The target was a CHAD domain-containing protein from Pseudomonadota. Its site was a largely helical surface, rich in arginine and lysine and interspersed with glutamates and nonpolar side chains.

Target sequence: MRLAEYTQRLSELARTVNRWLALAARLDVLRREKVALYAEEVAATLARAAANLATLEVYPNDRPALLSATRELGRIAGYVETIVATLEDHLDGRKRAGVKRRLEHLQPFDLEAAIREFGAFRHARRLASAEGYFRALADTLRA

Starting 79-residue minibinder: DEELLDILDDLDEEYLEELDRLAERYMREFAKEHPQYSPEQTKDIVWEMYADYFEAKSNEFDEYLEEVAEEYYRRKARQ

Computed backbone of the complex, before any changes:
Amino acid sequence: MRLAEYTQRLSELARTVNRWLALAARLDVLRREKVALYAEEVAATLARAAANLATLEVYPNDRPALLSATRELGRIAGYVETIVATLEDHLDGRKRAGVKRRLEHLQPFDLEAAIREFGAFRHARRLASAEGYFRALADTLRA
Amino acid sequence: DEELLDILDDLDEEYLEELDRLAERYMREFAKEHPQYSPEQTKDIVWEMYADYFEAKSNEFDEYLEEVAEEYYRRKARQ
Repeated sequence: MRLAEYTQRLSELARTVNRWLALAARLDVLRREKVALYAEEVAATLARAAANLATLEVYPNDRPALLSATRELGRIAGYVETIVATLEDHLDGRKRAGVKRRLEHLQPFDLEAAIREFGAFRHARRLASAEGYFRALADTLRA
Repeated sequence: DEELLDILDDLDEEYLEELDRLAERYMREFAKEHPQYSPEQTKDIVWEMYADYFEAKSNEFDEYLEEVAEEYYRRKARQ
């Protein structure tokens, strides 16, 4: 029952990671491609989760949408952790510790209970906003 | 510019800690007024109740960071 906290923490993390664009651009080609790949995967996963939450706002009993959104949100932290690990040589210890704390807020939670109590609409919009930051990161690294 | 990124990251960390303290304060105040809720329920309700406010604060903070960056470059250009 932490969907609102999850979306706020995700937005904060997305903004922080997006500011690291200059650091990501200094990576060798292979590391840049890895960051771009995982940023695209985060963005695509957030887009699917947002679409599933939008479906749940209209059809709250849609079990496939609920299961898909739960799985999608559960995968985000791992993808972002991989991005951060790839940037690790360019981050000081304080920055790494700060991101690790924020990633702890992206842990799985009971999505069905959260939607039933508070609805899904506000959170779908916030996931789409976070998607934008990760998509911009990927696009910049591949340009 | 690495110096600017360090400045912005420091400000961001301070802001996020302040946001955490603010959320904790709202949870304490809500729990006093509504003792029937568990700590977990209180957390969920407070984060949902103040979701738009926290988002607005974050947007205002992003604008502040942009102003800090602009002032940084103005001062560099004058040196």

The binder's first helix ran past target R9, R19 and K95, and its second past target E5, R15 and F118. All structures and binding outcomes here were predicted from modeled complexes, not measured. Each trial edited the best design so far, called the template.

## Trial 1

Introduced together, E13N, L16F and D44E compromised predicted affinity. Binder N13 replaced salt bridges to target R101 and R102 with a hydrogen bond to R102, and binder E44 approached the like-charged target E117. These costs may have outweighed the packing of binder F16 against target R9, R101, R102 and H105. The template was retained.

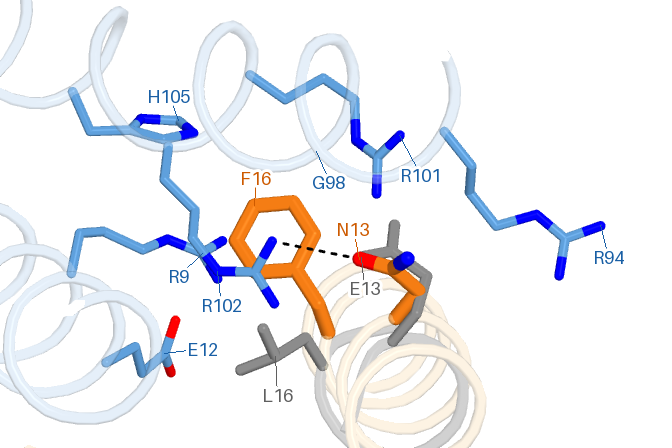
L16F and E13N near target R9, R101, R102 and H105, with old side chains gray, new ones orange and target residues blue. The close-ups each come from a single predicted structure, whose polar contacts are dashed; the text goes by what most predictions agree on, which may be fewer bonds.

## Trial 2

The predicted outcome of K43R, D44A and D62E was improved binding, and this variant became the template. Binder R43 kept the salt bridge to target E5, while binder E62 lay against target R15 and hydrogen-bonded to Y133. Binder A44 nestled against target M1 and F118, nonpolar neighbors that plausibly suited alanine, although no edit was tested separately.

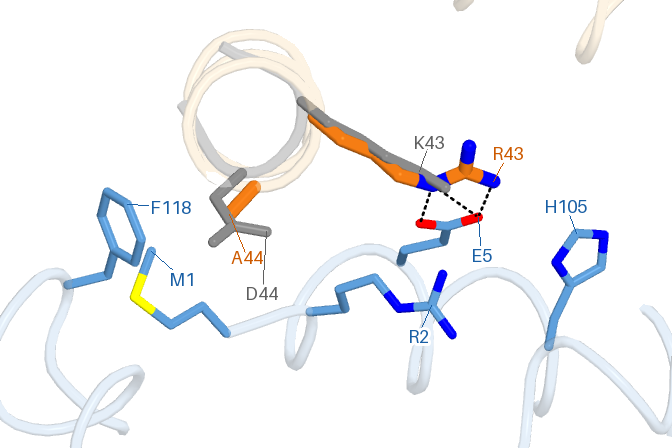
D44A and K43R near target M1, R2, E5 and F118.

## Trial 3

Variant Y53E had higher predicted affinity than the template and replaced it. Neither side chain at this second-helix position held a steady contact with the target, so the contacts did not explain the gain.

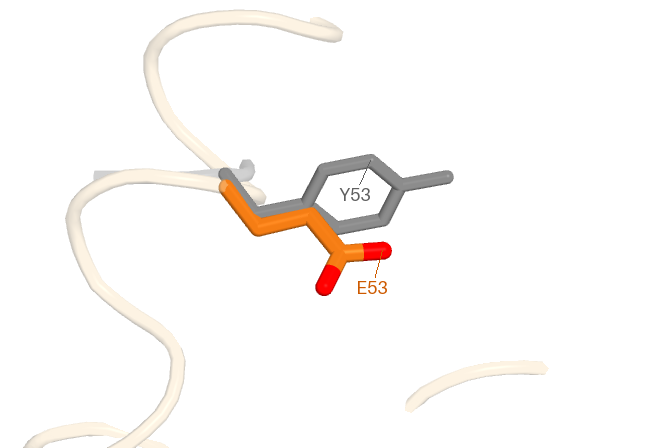
Y53E, with no target residue near enough to draw.

## Trial 4

With Y73R introduced, computed binding stayed about the same, and the edit was not kept. Neither residue engaged the target consistently from this late position in the second helix. Binder A44 and I45 lost contact with target F118 at no evident cost.

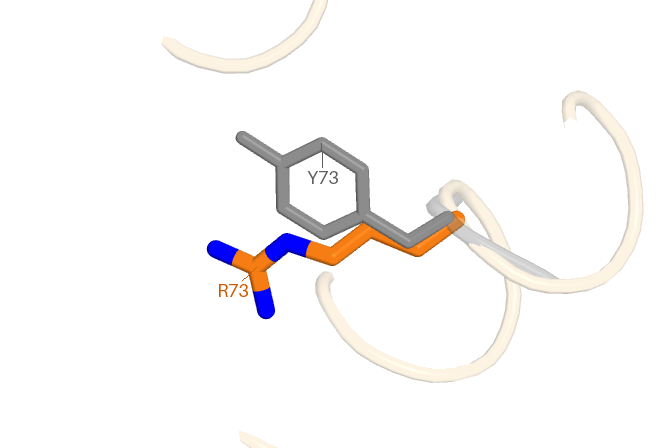
Y73R, with no target residue within drawing range.

## Trial 5

The L8Q, M27Q and K57R variant was predicted to bind more tightly and became the template. Binder Q8 rested against target R19 as leucine had, while positions 27 and 57 formed no lasting target contacts. The interface offered no clear reason for the improvement.

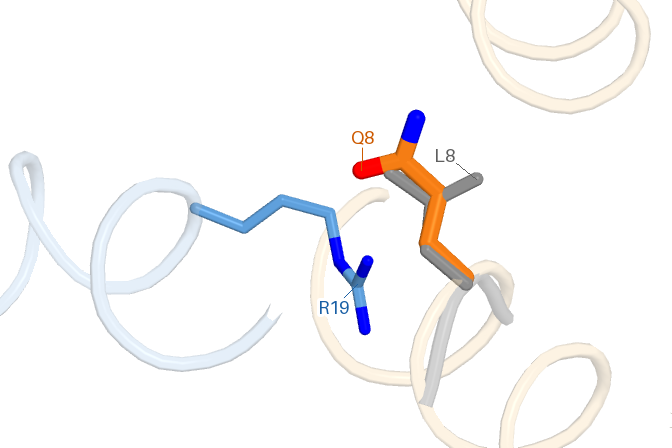
L8Q beside target R19.

## Trial 6

Introduced into the binder, Y15F, L19R and E62M improved predicted affinity, and all were carried forward. Binder L19, in the first helix, had only grazed the target; arginine formed a salt bridge with target E12, apparently tolerating the nearby target R9. Binder F15 made no steady contact. Binder M62 still lay against target R15, but lacked the salt bridge to it and the hydrogen bond to target Y133 that E62 made in the preceding template.

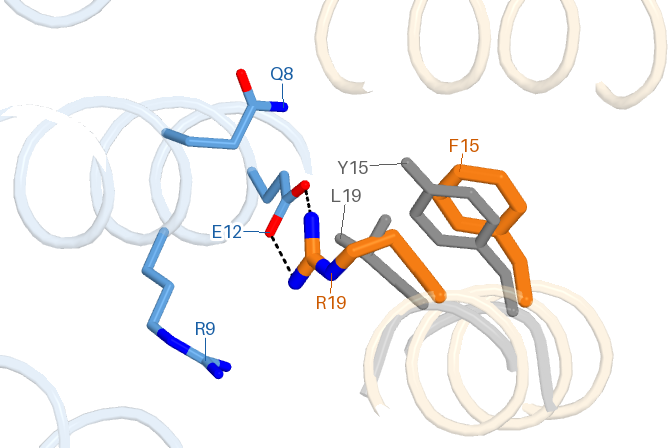
L19R and Y15F near target Q8, R9 and E12.

## Trial 7

The predicted outcome of L5D, R43Y and M62D was a large loss of binding, so the template stood. Binder D5 gave up leucine's packing against target R19 and L23, and binder Y43 reduced the salt bridge with target E5 to a hydrogen bond. A new salt bridge from binder D62 to target R15 apparently could not compensate.

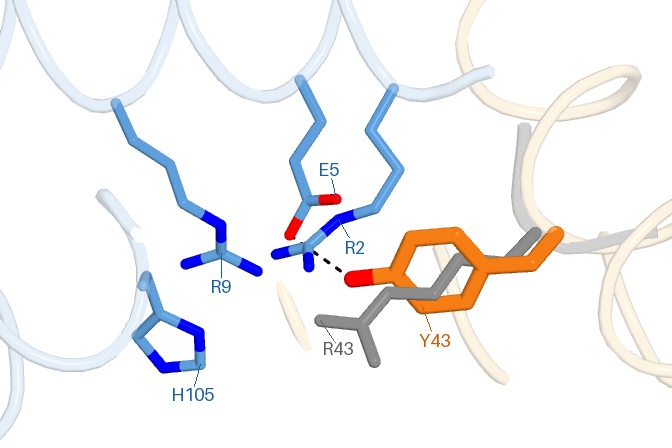
R43Y near target R2, E5, R9 and H105.

## Trial 8

The variant with D6N, D10F and R19K had lower predicted affinity and was set aside. Binder K19 still paired with target E12, but neutralizing binder positions 6 and 10 removed salt bridges to target K95 and R94. Losing acids opposite this basic patch seemed the likelier cause.

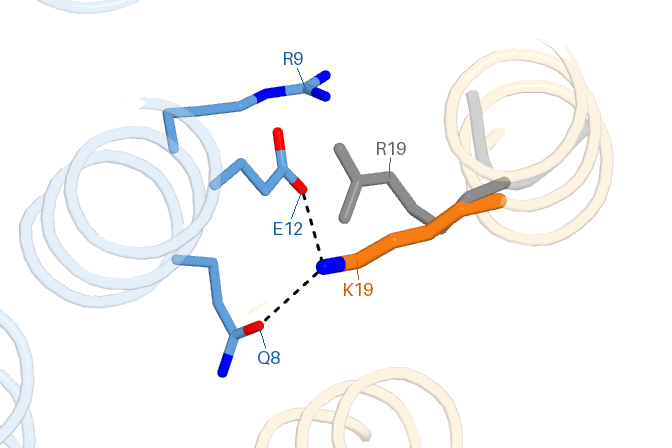
R19K near target Q8, R9 and E12.

## Trial 9

With R19N, R43W and E55Y introduced, modeled binding weakened greatly, and the template was kept. Binder N19 and W43 offered target E12 and E5 hydrogen bonds in place of salt bridges. Binder Y55 leaned on target R126, whereas glutamate had paired with both R125 and R126. Each edit removed a complementary charge, which probably accounted for their joint cost.

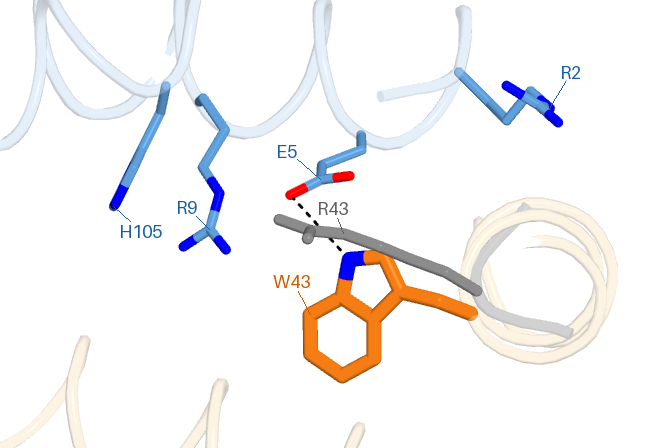
R43W near target R2, E5, R9 and H105.

## Trial 10

The E13Y, L16K and R43D variant was predicted to bind far less tightly and was discarded. It could not be placed reliably on the target, leaving its contacts unknown. An acid at binder position 43 might have repelled target E5, its former partner.

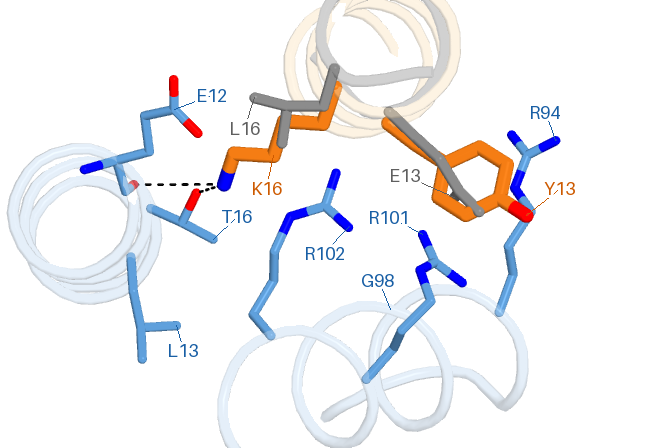
L16K and E13Y with target E12, T16, R101 and R102.

## Trial 11

Introduced together, D6E, E48S and A51K severely compromised predicted affinity and were not kept. Binder E6 preserved the salt bridge to target K95, which pointed toward the second-helix edits. The short binder S48 lost glutamate's hydrogen bond to target H123 and most of its packing against A4 and F118. Binder K51 brought a positive charge beside target R126, where alanine had made a backbone hydrogen bond.

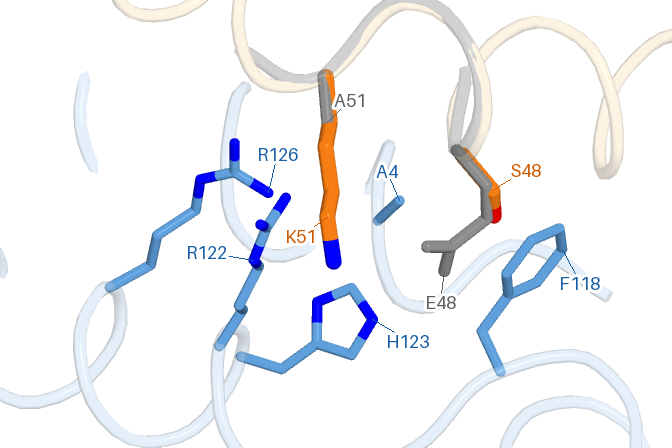
A51K and E48S near target A4, F118, H123 and R126.

## Trial 12

The computed outcome of R19L, R43K and A44D was a large loss of binding, leaving the template unchanged. Binder L19 forfeited the salt bridge to target E12, and binder S58 and N59 lost hydrogen bonds to target R15. Binder K43 still paired with target E5, and D44 even gained a salt bridge to target R2, so an added ion pair did not guarantee a better prediction.

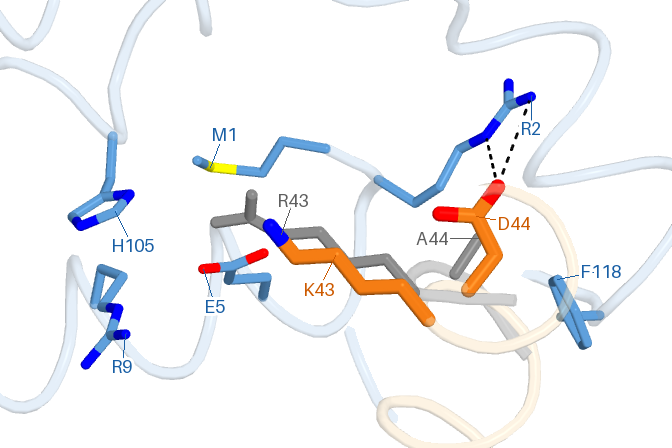
R43K and A44D near target M1, R2, E5 and F118.

## Trial 13

The variant with E2L, D9L and L16K had lower predicted affinity and was dropped. Binder L2 touched target R26 without the former salt bridge. Binder L9 packed against target W20 and K95 but lost aspartate's bridges to target R19 and K95 and its hydrogen bond to W20. New salt bridges elsewhere, and a hydrogen bond from binder K16 to target T16, apparently fell short of replacing them.

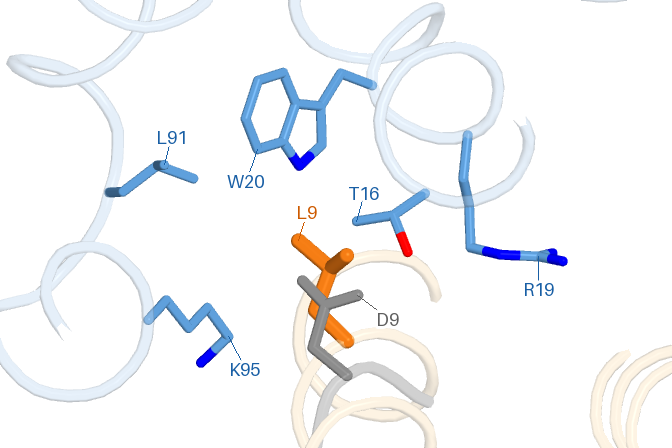
D9L near target R19, W20 and K95.

## Trial 14

With R19L alone, predicted binding weakened, so the template kept arginine. Leucine merely brushed target Q8 and E12, supporting a role for the salt bridge to E12. The loss was smaller than in trial 12, suggesting that R43K, A44D or both had added to the damage there.

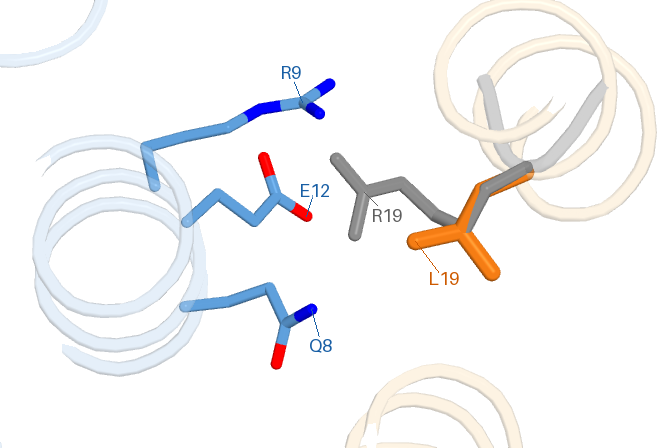
R19L near target Q8, R9 and E12.

## Trial 15

Taken alone, D20P was expected to bind far less tightly than the template and was rejected. The salt bridge to target R9 vanished, as did the packing of binder W47 against that arginine. Proline, lacking a backbone amide hydrogen, may also have distorted the first helix.

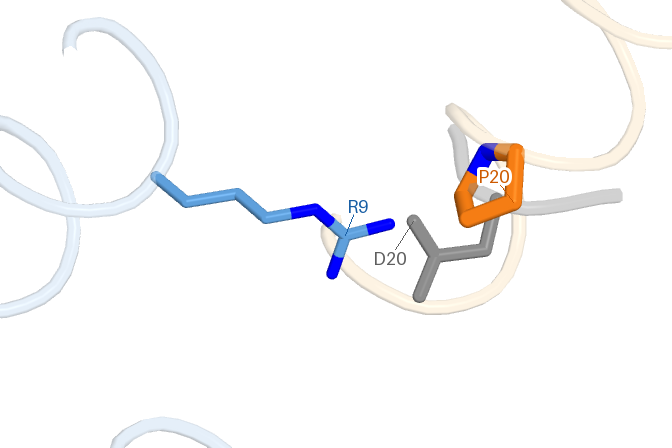
D20P beside target R9.

## Trial 16

Introduced into the binder, M62Q roughly conserved predicted affinity, and the template kept methionine. Both side chains lay against target R15, suggesting that this contact accepted a polar amide as readily as a nonpolar group.

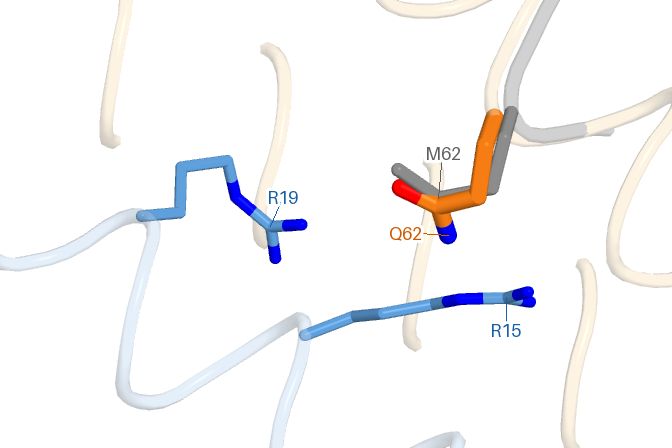
M62Q near target R15 and R19.

## Trial 17

The predicted outcome of D6V, E48F and F54I was a large loss of binding, and the template stood. Binder D6 had paired with target K95, E48 had hydrogen-bonded to target H123, and F54 had rested on target Q8. No dependable arrangement of the new complex emerged, so the loss could not be traced to a particular contact.

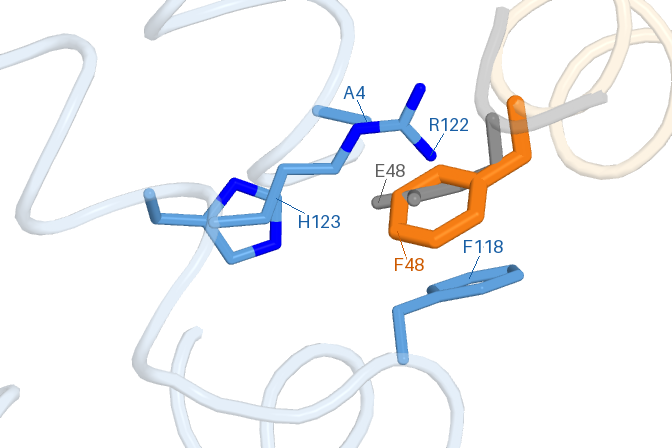
E48F with target A4, F118, R122 and H123.

## The resulting design

The best design came from trial 6, with predicted binding far better than at the start. It carried L8Q, Y15F, L19R, M27Q, K43R, D44A, Y53E, K57R and D62M.

Final sequence: DEELLDIQDDLDEEFLEERDRLAERYQREFAKEHPQYSPEQTRAIVWEMYADEFEARSNEFMEYLEEVAEEYYRRKARQ

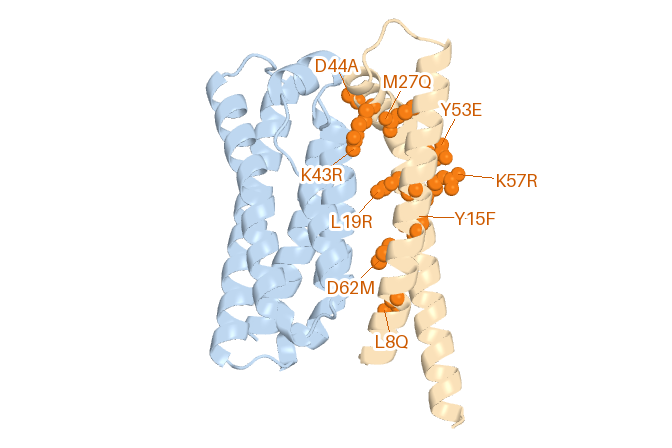
The final complex, with the target pale blue, the binder pale orange and side chains changed from the start as orange spheres.

## What the target favored

The predictions favored charges matched locally to the target. On the binder's first helix, acids at 2, 6, 9, 10, 12 and 20 met target R9, R19, R26, R94, K95 and R102. On the second, acids at 52 and 55 met target R122, R125 and R126. Opposite target E12 and E5, the preference reversed to arginine at binder positions 19 and 43. Among these positions, only 19 and 20 were tested singly.

Around those charges, the favored design kept leucines at 5 and 16, aromatic rings at 47 and 54, small alanines at 44 and 51, and a glutamate at 48 long enough to reach target H123. Binder position 62 accepted methionine or glutamine, and 53 favored glutamate over tyrosine without steady target contact. The predictions disfavored proline at 20, leucine at 19, and combinations that neutralized several paired charges, put an acid at 5 or 43, or shortened residue 48 while placing lysine beside target R126.